Editing a minibinder against a cupin domain

The starting design is a 66-residue minibinder with four strands and a helix. It lies against a cupin type-2 domain-containing protein from unclassified Chloroflexota.

Target sequence: MRVIRPRPSARERSRGEIFRGEVFTQQVVGEEASPRILEVAFTSGARTKLHTHTSDQVLLIQAGHGVVGTRNEKHEVASGDVVVIPAGEPHFHGAADGQDMTHYSVLGSDNQTTVLE

Starting design: MEREGLVEVLVEDGTLVVIWRLRDENGNIVYQITAIKDRNGRLPVEIFIKKSYEEARRLAEELLRR

The binder's first strand pairs with the target's N-terminal strand, V9 and V11 making backbone hydrogen bonds to target I4 and R2. Its other strands cover a hydrophobic face that includes target V58, L60, V82 and V106, while a loop carrying D38, G41 and L43 reaches target S34 and D56. Every structure and binding outcome here comes from computation, not experiment. Each mutant is compared with the working design, the best so far.

The first mutant combines G5→V, L10→M, I36→V and R42→E. L10 rests on target V3 and I36 on target V58 and V106, while R42 grazes target D56 and G5 has no stable partner. The predicted consequence is much weaker binding. No reliable pose emerges, so any explanation is tentative: valine may underfill the hydrophobic face, and glutamate may repel target D56.

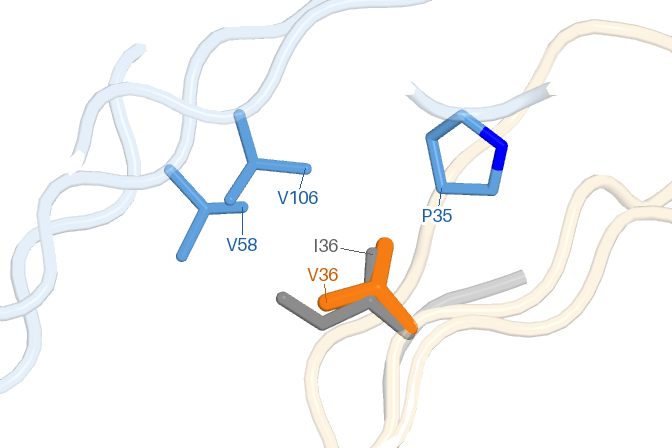
I36→V near target P35, V58 and V106, with the mutant laid onto the earlier pose, the old side chain gray, the new one orange and target residues blue. The close-ups each come from a single predicted structure, whose polar contacts are dashed; some don't hold up in repeat predictions, and the text doesn't count them.

The next edits are E8→D and L43→A. E8 touches target V3 and forms a salt bridge with target R5. L43 lies against target D56, Q57, V58, V106 and L107. These edits are predicted to make the binder bind far worse. It adopts another pose, with D8 unengaged and A43 just brushing target P6 and Y104. Shortening both side chains probably removes anchors for the original arrangement.

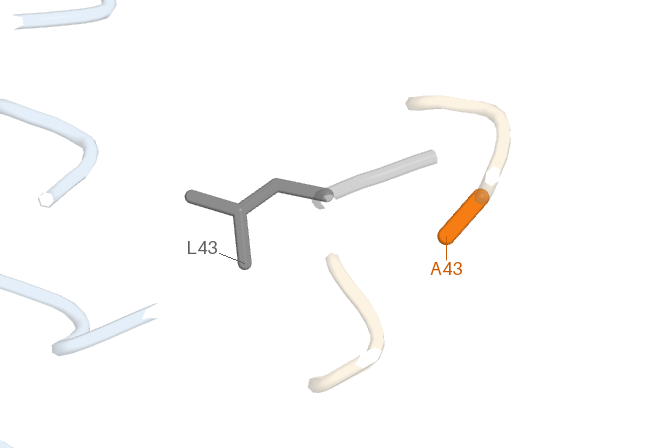
L43→A, with the old binder laid onto the new pose and no target residue close enough to draw.

Another mutant carries V11→L, I36→T, D38→N and L43→I. V11 pairs with target R2, I36 and L43 share target V58 and V106, and D38 hydrogen-bonds to target S34 and the S109 backbone. In the modelled complex, the set reduces affinity. L11 gains target V29, but T36 scarcely reaches the target, N38 loses target S109 and I43 loses target Q57. A small polar threonine plausibly suits the nonpolar face poorly.

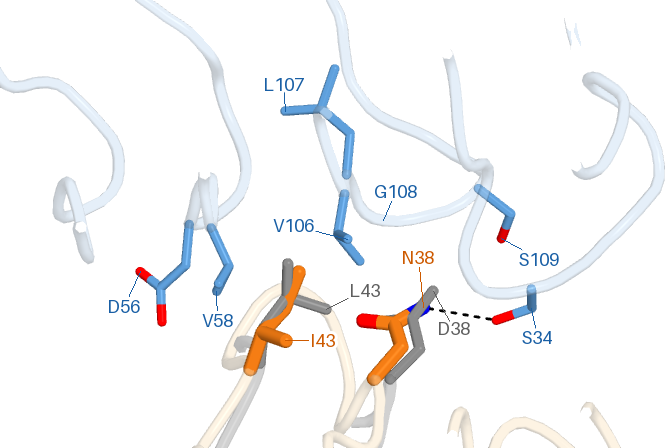
L43→I and D38→N among target S34, D56, V58, V106, L107 and S109.

V18→A and R57→A alter a valine resting on target L60 and a helix arginine close to the like-charged target R5. Predicted binding worsens. The charge pairing disappears, but A18 hardly reaches target L60, and the binder's L16 loses target V106. Lost packing may outweigh any electrostatic relief.

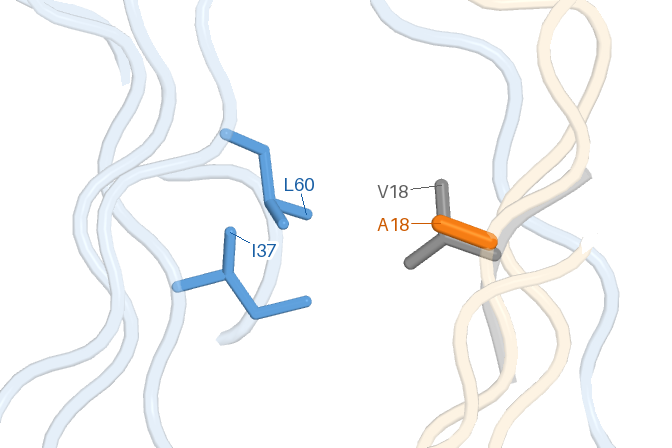
V18→A beside target I37 and L60.

L10→E, V11→Y, L22→A and L43→N replace residues that meet target V3, R2, G80 and the V58/V106 patch, respectively. The mutant is expected to bind worse. Its pose changes: Y11 moves to target G80 and V82, A22 meets target S34, E10 has no partner and N43 leaves its patch. Polar groups at formerly hydrophobic contacts may destabilize the original fit.

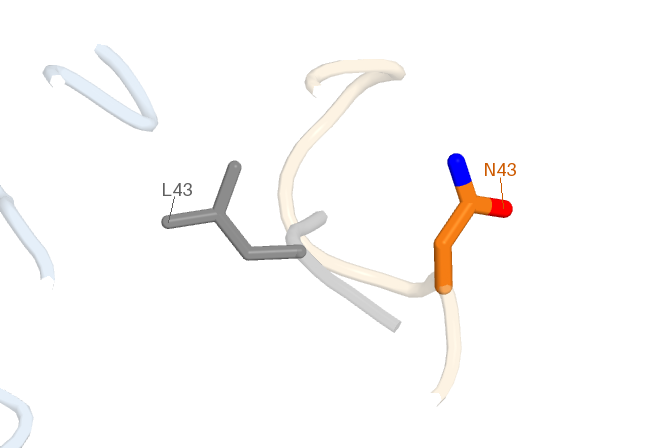
L43→N, with the old binder laid onto the new pose and no target residue within drawing range.

L6→E, V9→M, V11→T and E12→P all fall in the first strand. L6 touches target P6 and Y104, V9 and V11 pair with the target strand, and E12 hydrogen-bonds to the backbone of target M1. The combination is roughly neutral for predicted affinity and is not adopted. E6 and P12 give up those contacts, but the pairing survives and M9 reaches target P6, V28, I37 and Y104. Gains and losses may cancel.

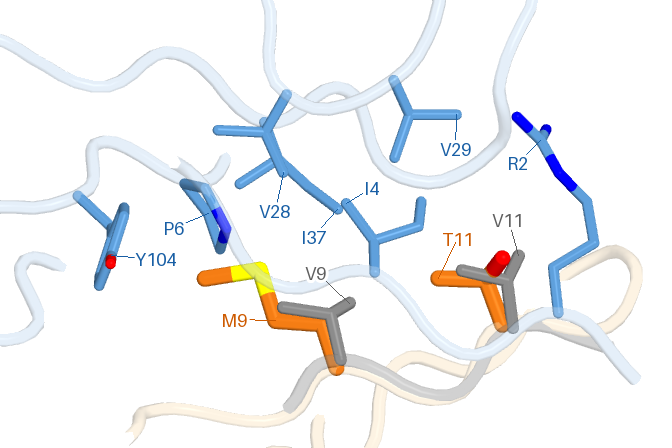
V9→M and V11→T near target R2, I4, P6, V28, I37 and Y104.

L43→I and V45→A change two residues that both lean on target V58. Computed binding weakens. I43 keeps most of leucine's partners but loses target L107, and A45 makes no lasting contact. Thinner coverage of this hydrophobic patch is the likely cause.

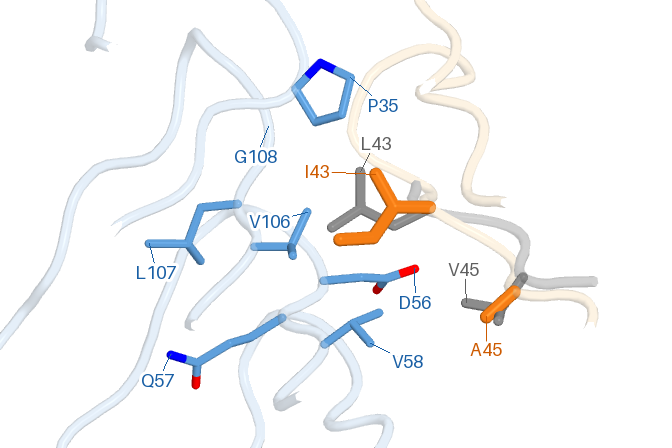
L43→I and V45→A around target D56, Q57, V58, V106 and L107.

The next mutant has L10→F, I36→Y, L43→V and E61→K. L10 contacts target V3, I36 and L43 cover target V58 and V106, and E61 skims target M1. The edits make predicted binding far worse. No pose can be assigned with confidence. Tyrosine may crowd the face while valine leaves a gap, though neither effect is isolated.

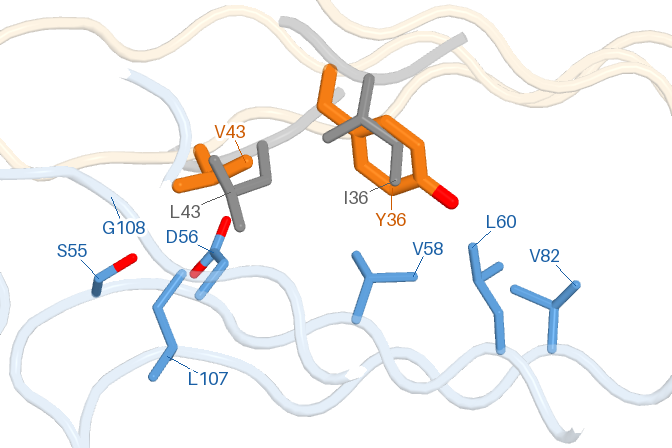
L43→V and I36→Y near target D56, V58, L60, V82 and L107.

E8→D, L10→D, D38→Y and R57→A affect the binder's contacts with target V3 and R5 and its loop hydrogen bonds to target S34 and S109. The set is computed to lower affinity. Y38 finds target G108 and D110, but D8, D10 and A57 touch nothing consistently, and the first strand loses its backbone pairing. Aspartate's poor fit to β-strands may contribute.

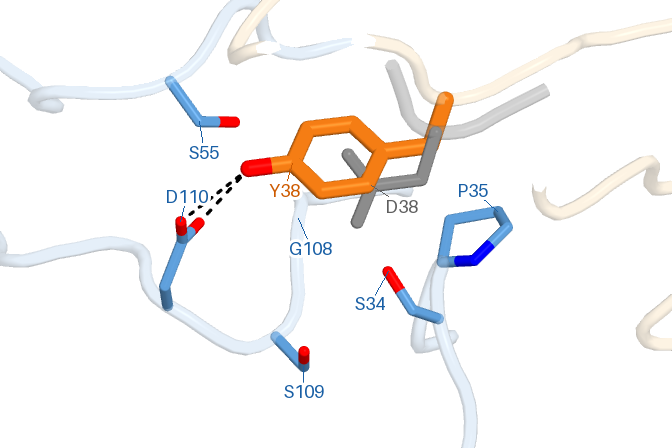
D38→Y near target S34, P35, G108, S109 and D110.

V18→T, I47→D and L64→K, replacing residues on target L60, V82 and M1, come with G41→S, whose glycine bonds to the backbone of target D56. Binding declines in the prediction. S41 keeps that bond and adds target S55, but the other three barely reach their partners, and the binder's E8 and V9 lose their hold. Polar side chains probably match these nonpolar surfaces badly.

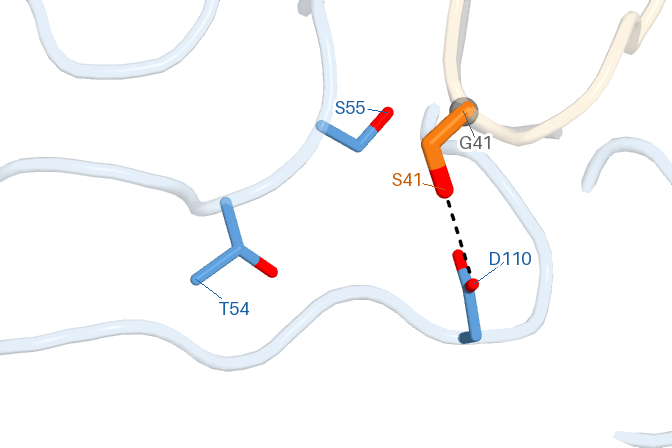
G41→S beside target T54, S55 and D110.

Another mutant combines V11→I, G14→N, L16→V and L64→V. V11 and G14 make backbone bonds to target R2 and S34, L16 touches target P35, I37 and V106, and L64 touches target M1. It is predicted to bind better and becomes the working design. I11 keeps the pairing and adds target I4 and V29, while N14 loses its bond, V16 loses target V106 and V64 stays on target M1. Isoleucine's extra packing may help, but leucine here also reached target V29 in a mutant predicted to be weaker, so the credit is uncertain.

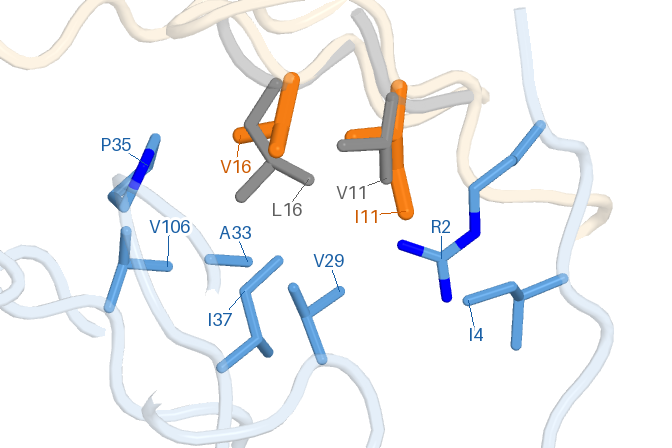
V11→I and L16→V among target R2, I4, V29, P35, I37 and V106.

On this background come E4→P, D13→K, I47→V and K50→R. I47 rests on target V82, D13 grazes target S34, and the others have no regular partners. The set enhances predicted affinity and is carried forward. V47 touches target V82 more lightly and the edited residues gain nothing, so the contacts do not explain the result.

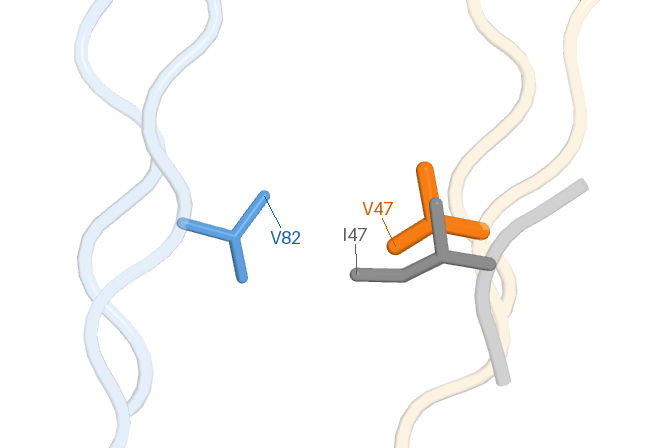
I47→V beside target V82.

E12→F, L22→K, R42→S and E61→Q follow. In the working design, E12 and E61 touch target M1, L22 touches target G80, and R42 forms a salt bridge with target D56. Modelled binding falls sharply. The binder repositions, with K22 at target S34, S42 near target R5, and F12 and Q61 unengaged. Losing the salt bridge and the leucine contact may release the original pose.

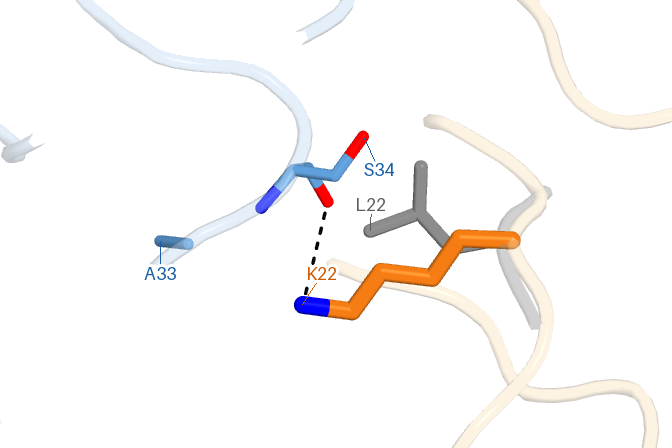
L22→K near target A33 and S34, with the old binder laid onto the new pose.

V7→L, L10→Y, E12→R and R57→L change residues lying near target R5 (V7 and R57) or on target M1 (L10 and E12). They are expected to make the binder bind worse. Y10 adds target V3 and L7 changes little, but R12 and L57 have no steady partners. Losing position 12's packing may matter, and again removing R57 fails to rescue a mutant.

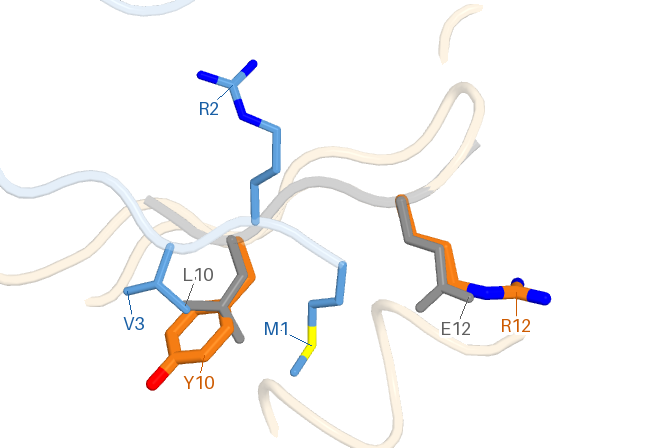
L10→Y and E12→R near target M1, R2 and V3.

The next mutant carries V7→W, R42→H, L43→E and R57→W. V7 and R57 sit near target R5, R42 pairs with target D56, and L43 fills the neighboring hydrophobic patch. The combination greatly reduces computed affinity. W7 reaches target Q62 and Y104, and W57 reaches target V3. However, H42 trades the salt bridge for a hydrogen bond, and E43 loses target V58. A carboxylate between nonpolar residues and target D56 is probably costly.

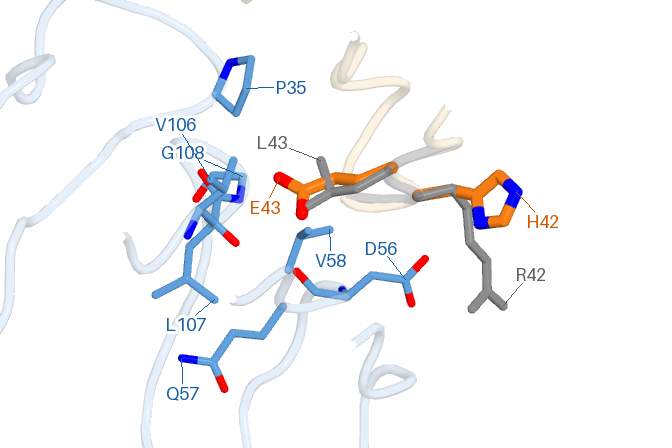
L43→E and R42→H near target D56, V58, V106, L107 and G108.

E12→L and W20→L replace a glutamate on target M1 and a tryptophan spanning target L60, I61, Q62 and G80. Predicted binding improves greatly, and this mutant becomes the working design. L12 stays on target M1 and L20 touches target Y104, while the binder's V9 and V47 settle onto target V29 and V82. Removing the bulky ring may let the sheet sit better, and leucine may suit methionine, but the two edits are not tested separately.

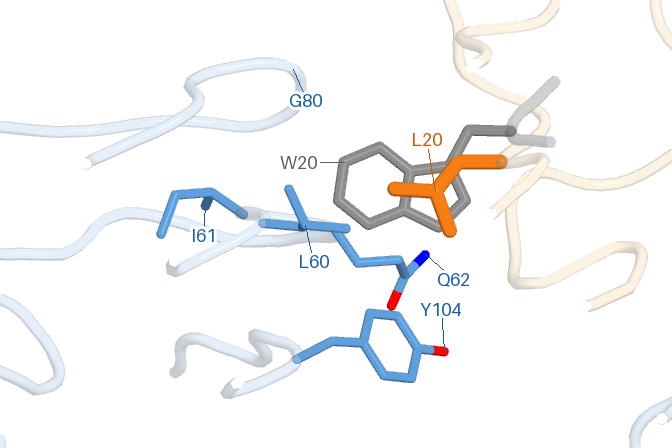
W20→L near target L60, I61, Q62, G80 and Y104.

Another mutant has V7→I, V9→L, N14→G and R50→A. V7 brushes target R5 and P6, V9 pairs with target I4 and touches target V29, N14 skims target S34 and P35, and R50 is free. The edits make predicted binding worse. I7 gains target Q62 and Y104, L9 gains target P6, V28 and I37, and G14 restores its backbone bond. Yet the binder's L6 loses its packing, and both L9 and I11 lose target V29, suggesting that the larger residues displace useful contacts.

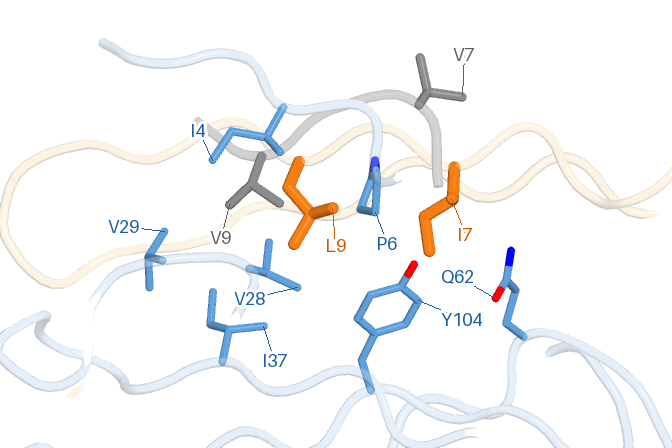
V9→L and V7→I among target I4, P6, V28, V29, I37, Q62 and Y104.

The best design therefore carries E4→P, V11→I, E12→L, D13→K, G14→N, L16→V, W20→L, I47→V, K50→R and L64→V. It is predicted to bind far better than the start, with a confidently modelled interface.

Final design: MERPGLVEVLILKNTVVVILRLRDENGNIVYQITAIKDRNGRLPVEVFIRKSYEEARRLAEELVRR

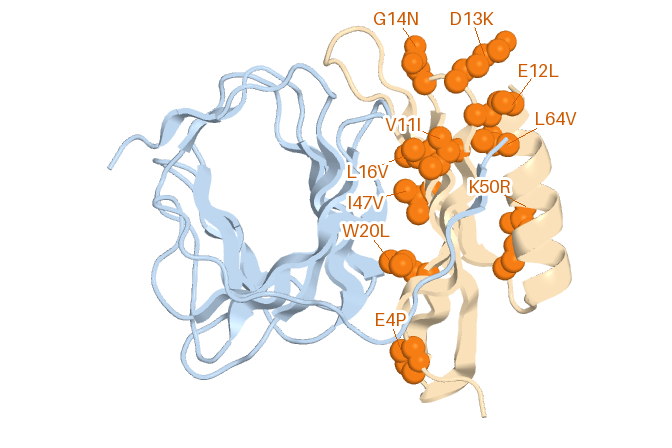
The final complex, with the target pale blue, the binder pale orange and side chains that differ from the start as orange spheres.

For this target, the predictions favor a binder strand paired with target R2 and I4, with V9 and I11 reaching target V29, E8 meeting target R5 and L12 resting on target M1. On the hydrophobic face they favor medium aliphatic side chains: I36, L43 and V45 around target V58, V18 on target L60, L20 on target Y104 and valine or isoleucine at 47 on target V82. In the binder's loop, they favor keeping D38 by target S34 and R42 by target D56.

The predictions disfavor mutants with alanine or polar residues at binder positions 18, 36 and 43, or with aspartate in the pairing strand. Every mutant replacing L43 is predicted to be weaker, even with isoleucine, and added bulk does not reliably help. Because the edits come in groups, these preferences remain inferences about individual positions.